# Redesigning a minibinder against a sulfatase-modifying factor enzyme-like protein

The target is a sulfatase-modifying factor enzyme-like domain-containing protein from Candidatus Lambdaproteobacteria.

Target sequence: MKFWGLWFSGCWVCLSGIALGAEGVKIDPALSGPEYAQIKPFVIDKTEVTLGELIHYRQANKFKLVPDYQHKFPSDLSMPANLVDWFEAAAYCRTLGKRLPTRQEWELAAGVNRTYPWGEAPLDGTRANLCDKNCKTPWSLWRISDGYERQAPVGSYPLGATPEGLLDMAGNLWEWTATKVDGTWLAYKDKDQDRDDFMAEVIIKGGSYGSNPEQLKNKEFAKSPTNFQASHVGFRCVGEVQ

Starting binder: MNAKDMTPSELLYELREQFDEQGYDEEMFEIAAEKIKAEDKNFAQLLGTHARDNGFDEIAERLFAIFA

This is the structural model for those sequences.
């Protein structure tokens, strides 16, 4: 049955199967307060980068596929990409004309004036992928959540969205930032990368499916060596506003 | 490389590689656990979650105890 030939103007993802990058949300730091007005507006990805997007990127650039972990689990390609170090994440964003967010950009996107991405409502299992009070045993929550539920498909928790529509800013996977633990920016330089950067420590944000409730607050952070490829660490990209 | 001379970050990298290959050096792990406990408890959760996901449950429990 021929569908009249009309294009849905709002469905950019449907065009020819060509990935145009994740949908983005514009953040204007000045709207968060005058102390942030010097930070340039940016566009941040609505979700974490997915397994399908990362696999497509690696195939298109002839990189070796990620270790068999991703192939051993029946993959929903809408799962967040994991087992990626800082450089792989930064390189992915670069191919889209994007980059990793700074810690400050990530926090502005999540909401510097809110406890959680959605505001002040109590954390529960409808808003984020973590081990919460809905698990049967507090200590084994991260492990035995029905023998399952490490990561969830991106966007599985719409009630945890920011007012601007960003998903999974709390929980699911920790997210790489481009902010080193000393507060300075780490630039991705590809083949020109400084040797010391390969063991540098950077800020990660948002918490993961194994995190406690405190770690999901917008101001909370952890750190990771740049070369650490973990099952519970992923990323999203930021781009410039025109 | 002698584990005693490695930083916590270097130990995390090496142990992660070892877990992915379904083994680990017990002496290196004990040194890593002590350095992580003394210097950076954050790494205990980071490494522990990865260890569990590779089937090293007892190691993960020890690392989570350091973090807690």
């Amino acid at each position: 049955m021929k569908f009249w030939g009309l294009w849905f103007s709002g469905c950019w993802v449907c065009l020819s199967g060509i990935a145009l990058g994740a949908e983005g949300v514009k953040i204007d730091p000045a709207l968060s307060g005058p102390e942030y007005a010097q930070i340039k507006p940016f566009v941040i990805d609505k979700t974490e980068v997915t397994l399908g997007e990362l696999i497509h990127y690696r195939q298109a650039n002839k990189f070796k596929l990620v270790p068999d972990y991703q192939h051993k689990f029946p993959s929903d390609l809408s799962m967040p990409a994991n087992l990626v170090d800082w450089f792989e994440a930064a390189a992915y964003c670069r191919t889209l004309g994007k980059r990793l967010p700074t810690r400050q950009e990530w926090e502005l996107a999540a909401g510097v004036n809110r406890t959680y991405p959605w505001g002040e409502a109590p954390l529960d299992g409808t808003r984020a992928n973590l081990c919460d009070k809905n698990c049967k045993t507090p200590w084994s929550l991260w492990r035995i959540s029905d023998g399952y539920e490490r990561q969830a498909p991106v966007g599985s928790y719409p009630l945890g969205a920011t007012p601007e529509g960003l998903l999974d800013m709390a929980g699911n996977l920790w997210e790489w930032t481009a902010t080193k633990v000393d507060g300075t920016w780490l630039a991705y330089k590809d083949k020109d990368q400084d040797r010391d950067d390969f063991m540098a420590e950077v800020i990660i944000k948002g918490g993961s499916y194994g995190s406690n409730p405190e770690q999901l607050k917008n101001k909370e952070f952890a750190k990771s060596p740049t070369n650490f490829q973990a099952s519970h660490v992923g990323f999203r990209c930021v781009g410039e506003v025109q | 490389m002698n584990a005693k001379d490695m930083t916590p970050s270097e130990l995390l990298y090496e142990l992660r590689e070892q877990f992915d290959e379904q083994g680990y050096d017990e002496e290196m792990f004990e040194i890593a656990a002590e350095k992580i406990k003394a210097e950076d408890k954050n790494f205990a959760q980071l490494l522990g979650t990865h260890a569990r996901d590779n089937g090293f449950d007892e190691i993960a429990e020890r690392l989570f105890a350091i973090f807690a």

All structures and binding outcomes here were predicted by computation, not measured.

Trial 1. The R52D+F64M change was predicted to hurt binding severely. The binder's Arg52, in helix 3, had rested against the target's Trp142, and Phe64, in helix 4, against the target's Trp139. Losing a long cationic side chain and an aromatic ring may have weakened both contacts, but the variant had no reliable pose to confirm this. The starting binder remained the working design.

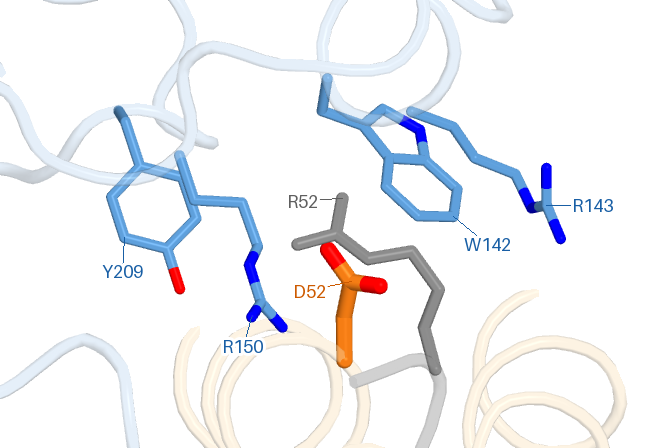
R52D laid onto the earlier pose near target Trp142 and Arg150, with the old side chain gray, the new one orange and target residues blue. Here and below, any dashes link polar atoms that lie close in one sampled model; the text goes by what most predictions agree on, which may be fewer bonds.

Trial 2. With L46V+R52E, predicted affinity fell sharply, and the pair was dropped. Leu46, in helix 3, had packed against the target's Ser224, Phe228 and His232, which the shorter valine might struggle to reach. Position 52 had also turned acidic again. No dependable complex emerged, and either change could have been responsible.

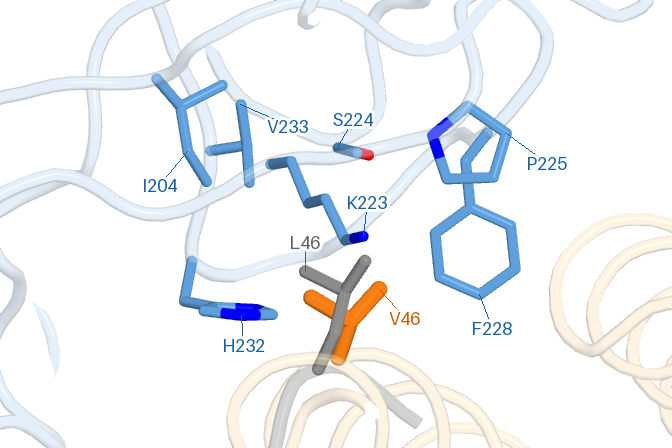
L46V among target Ser224, Phe228 and His232.

Trial 3. When T49V was made, predicted recognition of the target improved. Thr49, in helix 3, had touched the target's His232, and valine kept that contact while adding Tyr209. The two side chains are similar in shape, so replacing a hydroxyl with a methyl group probably suited these ring-bearing neighbors. This variant became the working design.

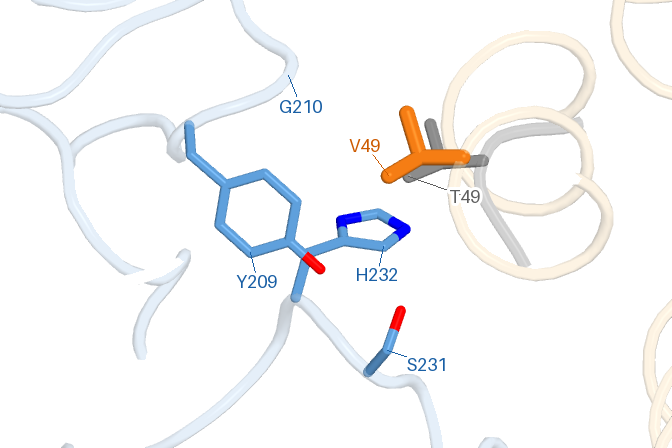
T49V beside target Tyr209, Gly210 and His232.

Trial 4. The R16S+N54Y change helped binding in the model. In helix 1, Ser16 kept arginine's contact with the target's Phe228 but lost the packing and hydrogen bond with Gln229. In helix 3, Tyr54 gave up asparagine's hydrogen bond to the target's Lys72 and only grazed Leu83. Meanwhile, the binder's His50 settled against Phe228 as Leu47 drew away. That repacking may have outweighed the lost bonds, though neither change could be credited alone. Both joined Val49 in the working design.

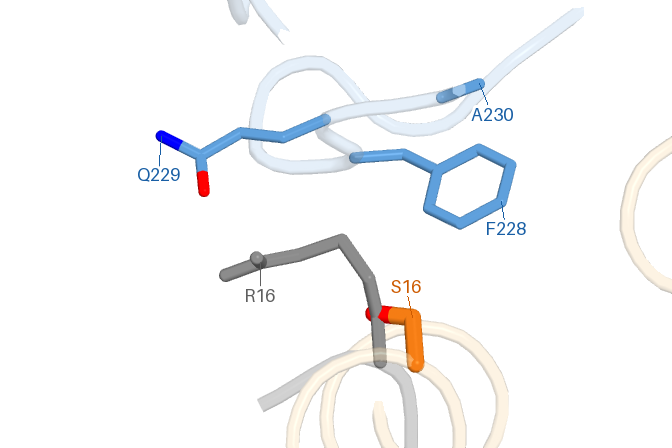
R16S near target Phe228, Gln229 and Ala230.

Trial 5. With Y13F+Y54M, computed affinity held steady. Phe13, in helix 1, met the target's Asn227 just as tyrosine had, suggesting that the hydroxyl contributed little. Met54 traded a glancing contact with the target's Leu83 for packing on Lys72 and Phe73. The pair brought no net benefit and was not kept.

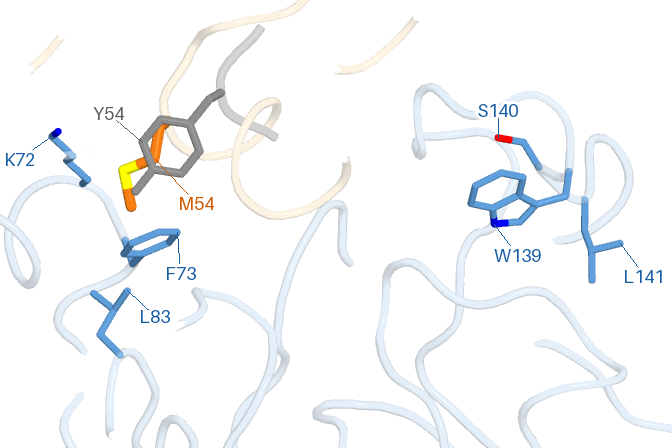
Y54M near target Lys72, Phe73 and Leu83.

Trial 6. Once D40R was made, modeled recognition deteriorated badly. Asp40, in the loop before helix 3, had formed a salt bridge with the target's Lys223, despite lying near the acidic Glu201. Arginine would replace that attraction with repulsion, a plausible reason why no trustworthy pose was found. Aspartate stayed.

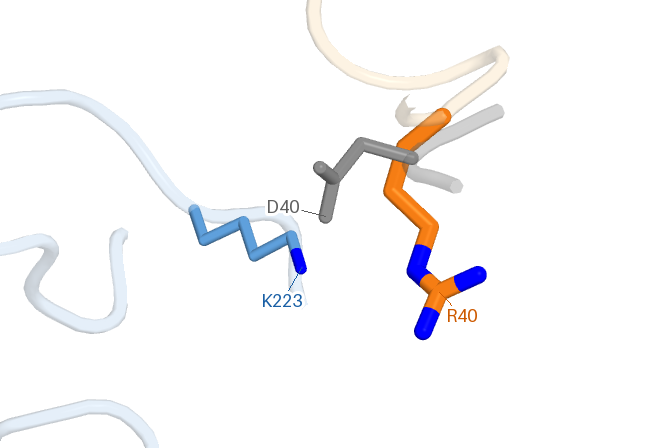
D40R beside target Lys223.

Trial 7. The E61S change was predicted to be neutral for binding. Neither glutamate nor serine at this helix 4 position made lasting contact with the target, so the lost charge apparently mattered little. The working design was unchanged.

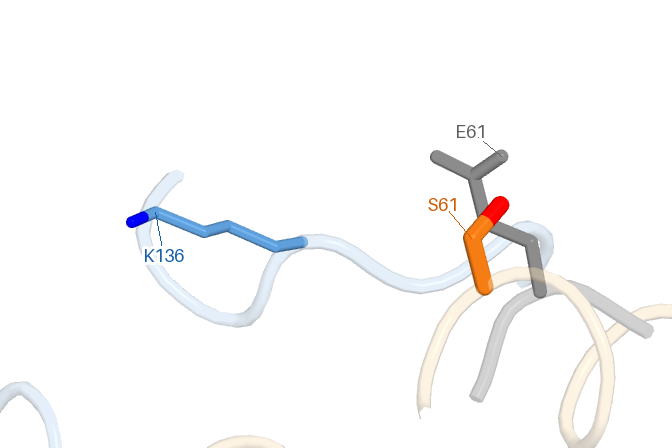
E61S near target Lys136.

Trial 8. With D40L, expected affinity dropped steeply. Leucine lost the salt bridge to the target's Lys223 and found no stable partner. The binder's Glu39 paired with Lys223 instead, and Asp53 touched the target's Phe73, but helix 1 lost the contacts of Ser9 with Glu201 and Pro225, and of Glu10 with Met199. Together with trial 6, this suggested that Asp40 helped position the binder in a way a neighboring acid could not. The change was discarded.

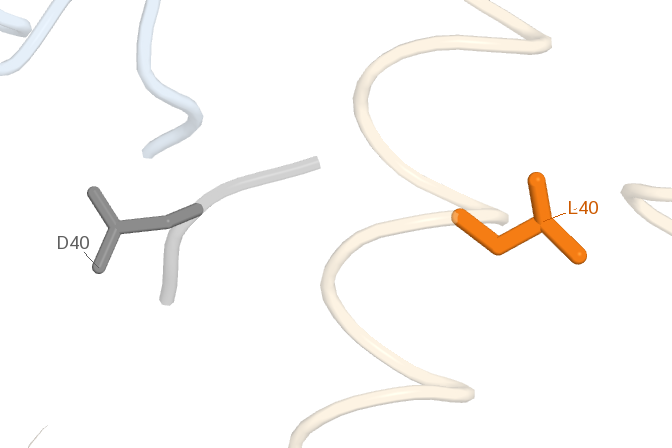
D40L, with the old binder laid onto the new pose and no target residue close enough to draw.

Trial 9. When S9L+V49P was made, predicted recognition became far poorer, and the pair was set aside. Ser9, in helix 1, had hydrogen-bonded to the target's Glu201 and touched Pro225, while Val49 had sat against the target's Gly210 and His232. Leucine's side chain cannot form that bond, and proline tends to break a helix from within. Both were plausible causes, but there was no credible pose to examine.

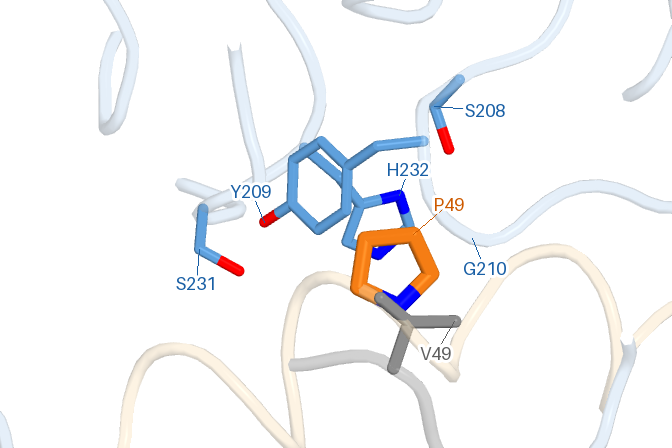
V49P laid onto the earlier pose near target Tyr209, Gly210 and His232.

Trial 10. The L47R+G55A change greatly hurt predicted binding and left the pose uncertain. Leu47, in helix 3, had only brushed the target's Phe228, and Gly55, in the following loop, had no regular target partner, so the contacts did not explain the loss. A charge at a hydrophobic position, or a stiffer turn, may have disturbed the binder's own fold. Neither change was retained.

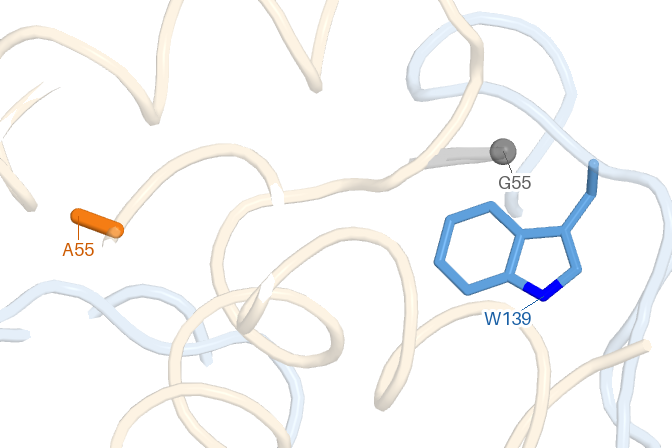
G55A laid onto the earlier pose near target Trp139.

Trial 11. With Q45L+E61D, modeled affinity fell a long way. Gln45, in helix 3, had hydrogen-bonded to the target's Gln215, whereas leucine packed on Trp139. The binder's Arg52 also moved its hydrogen bond from the backbone of the target's Cys135 to that of Lys136. Since Asp61 made no steady contact and position 61 had tolerated serine, losing Gln45 seemed the likelier cause, though it was not tested alone. The pair was dropped.

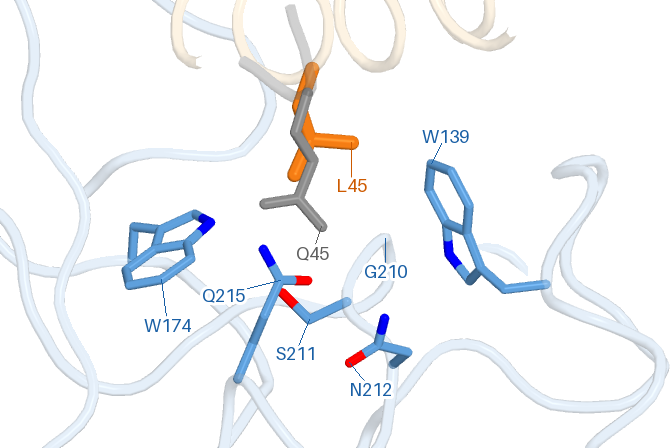
Q45L near target Trp139, Asn212 and Gln215.

Trial 12. After E10P was made, computed recognition deteriorated. Glu10, early in helix 1, had lain against the target's Met199, and proline lost that contact. The binder's Asp53 picked up the target's Phe73, apparently without compensating. Glutamate's longer side chain probably supplied useful packing, and proline may also have altered the helix. Glu10 stayed.

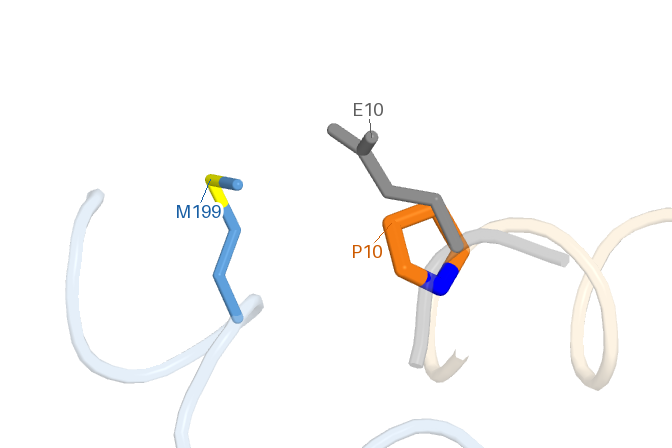
E10P beside target Met199.

Trial 13. The F67I change made little difference to predicted binding. Phe67, in helix 4, had skimmed the target's Asn212 and Gln215, while isoleucine packed on Trp139. The binder's Asp53 gained contact with the target's Phe73 and a backbone hydrogen bond to Arg150. These additions did not translate into an advantage, so the working design stood.

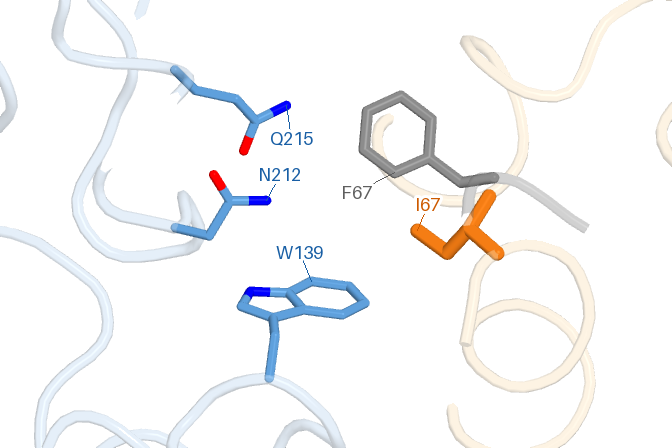
F67I near target Trp139, Asn212 and Gln215.

Trial 14. With F64Y, expected affinity stayed about level. Phe64 had no consistent target contact in the working design, but tyrosine reached the target's Thr137, Pro138 and Trp139. The binder's Asp53 again touched Phe73, while Arg52 lost its hydrogen bond to the target's Cys135 backbone. The gains and the loss may have canceled, and the change was not adopted.

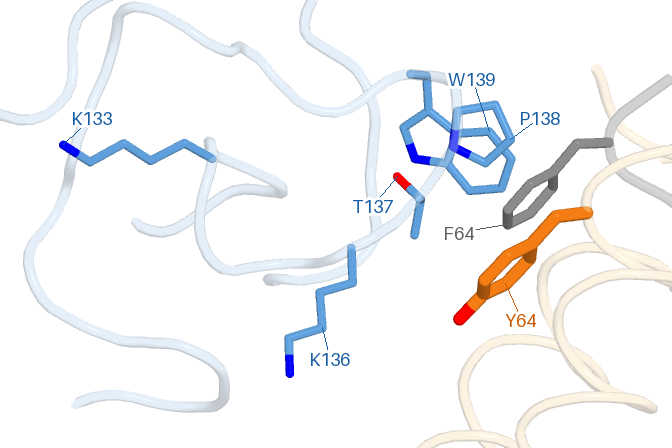
F64Y beside target Thr137, Pro138 and Trp139.

Trial 15. When D20E+E61Q was made, predicted recognition continued essentially unaltered. Neither original residue had engaged the target steadily. Gln61 formed a hydrogen bond with the backbone of the target's Lys136, but Glu20, in helix 1, approached the like charge of the target's Asp68, and the binder's His50 lost its packing on Phe228. These effects possibly offset one another, and the pair was not kept.

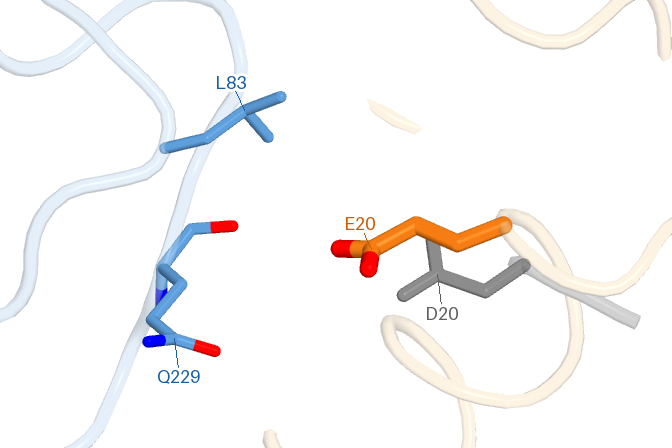
D20E near target Leu83 and Gln229.

The best design overall came from trial 4. It carried R16S+T49V+N54Y, had a confidently modeled interface, and was predicted to bind far better than the starting binder.

Final binder: MNAKDMTPSELLYELSEQFDEQGYDEEMFEIAAEKIKAEDKNFAQLLGVHARDYGFDEIAERLFAIFA

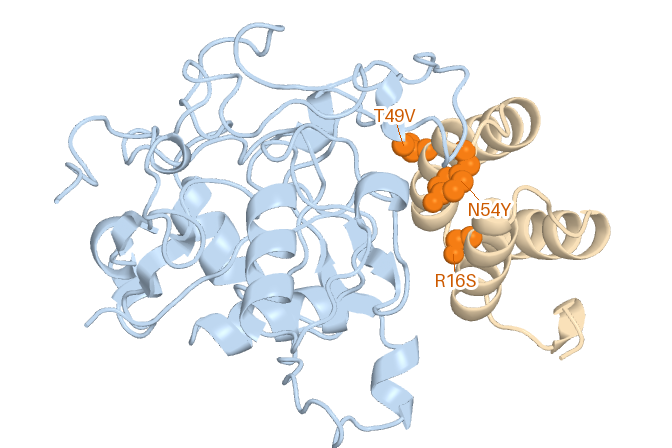
The final complex, with the target pale blue, the binder pale orange and the side chains that differ from the start shown as orange spheres.

The predictions favored a binder that covered the target's Pro225 and Phe228 with hydrophobic side chains: Leu12 on both, Phe43 on Pro225 and Leu46 on Phe228. They also favored the small, nonpolar valine over threonine at binder position 49, against the target's Gly210 and His232. Helix 1 added Glu10 on Met199 and an aromatic ring at position 13 on Asn227. Ser16 and Tyr54 were favored as a pair, accompanied by His50 packing on Phe228.

Around this core, the favored design kept well-placed polar groups. The clearest case was the acidic Asp40 opposite the target's Lys223. The binder's Ser9 hydrogen-bonded to Glu201, Asn42 to the Lys223 backbone, Gln45 to Gln215 and Arg52 to the Cys135 backbone. Its Asp53 formed a salt bridge with Arg150 and hydrogen bonds with Tyr209 and Ser231. None of these five binder residues was changed alone, so their individual importance remained uncertain.

The predictions argued against arginine or leucine at position 40 and proline at position 10. On the weaker evidence of paired changes, they also discouraged acids at 52, leucine at 9 or 45, methionine at 64, valine at 46, proline at 49, and Arg47 with Ala55. New contacts from helix 4 to the target's Lys136 through Trp139 brought no predicted gain, so the models gave more reason to preserve the fit of helices 1 and 3 than to extend the interface at that edge.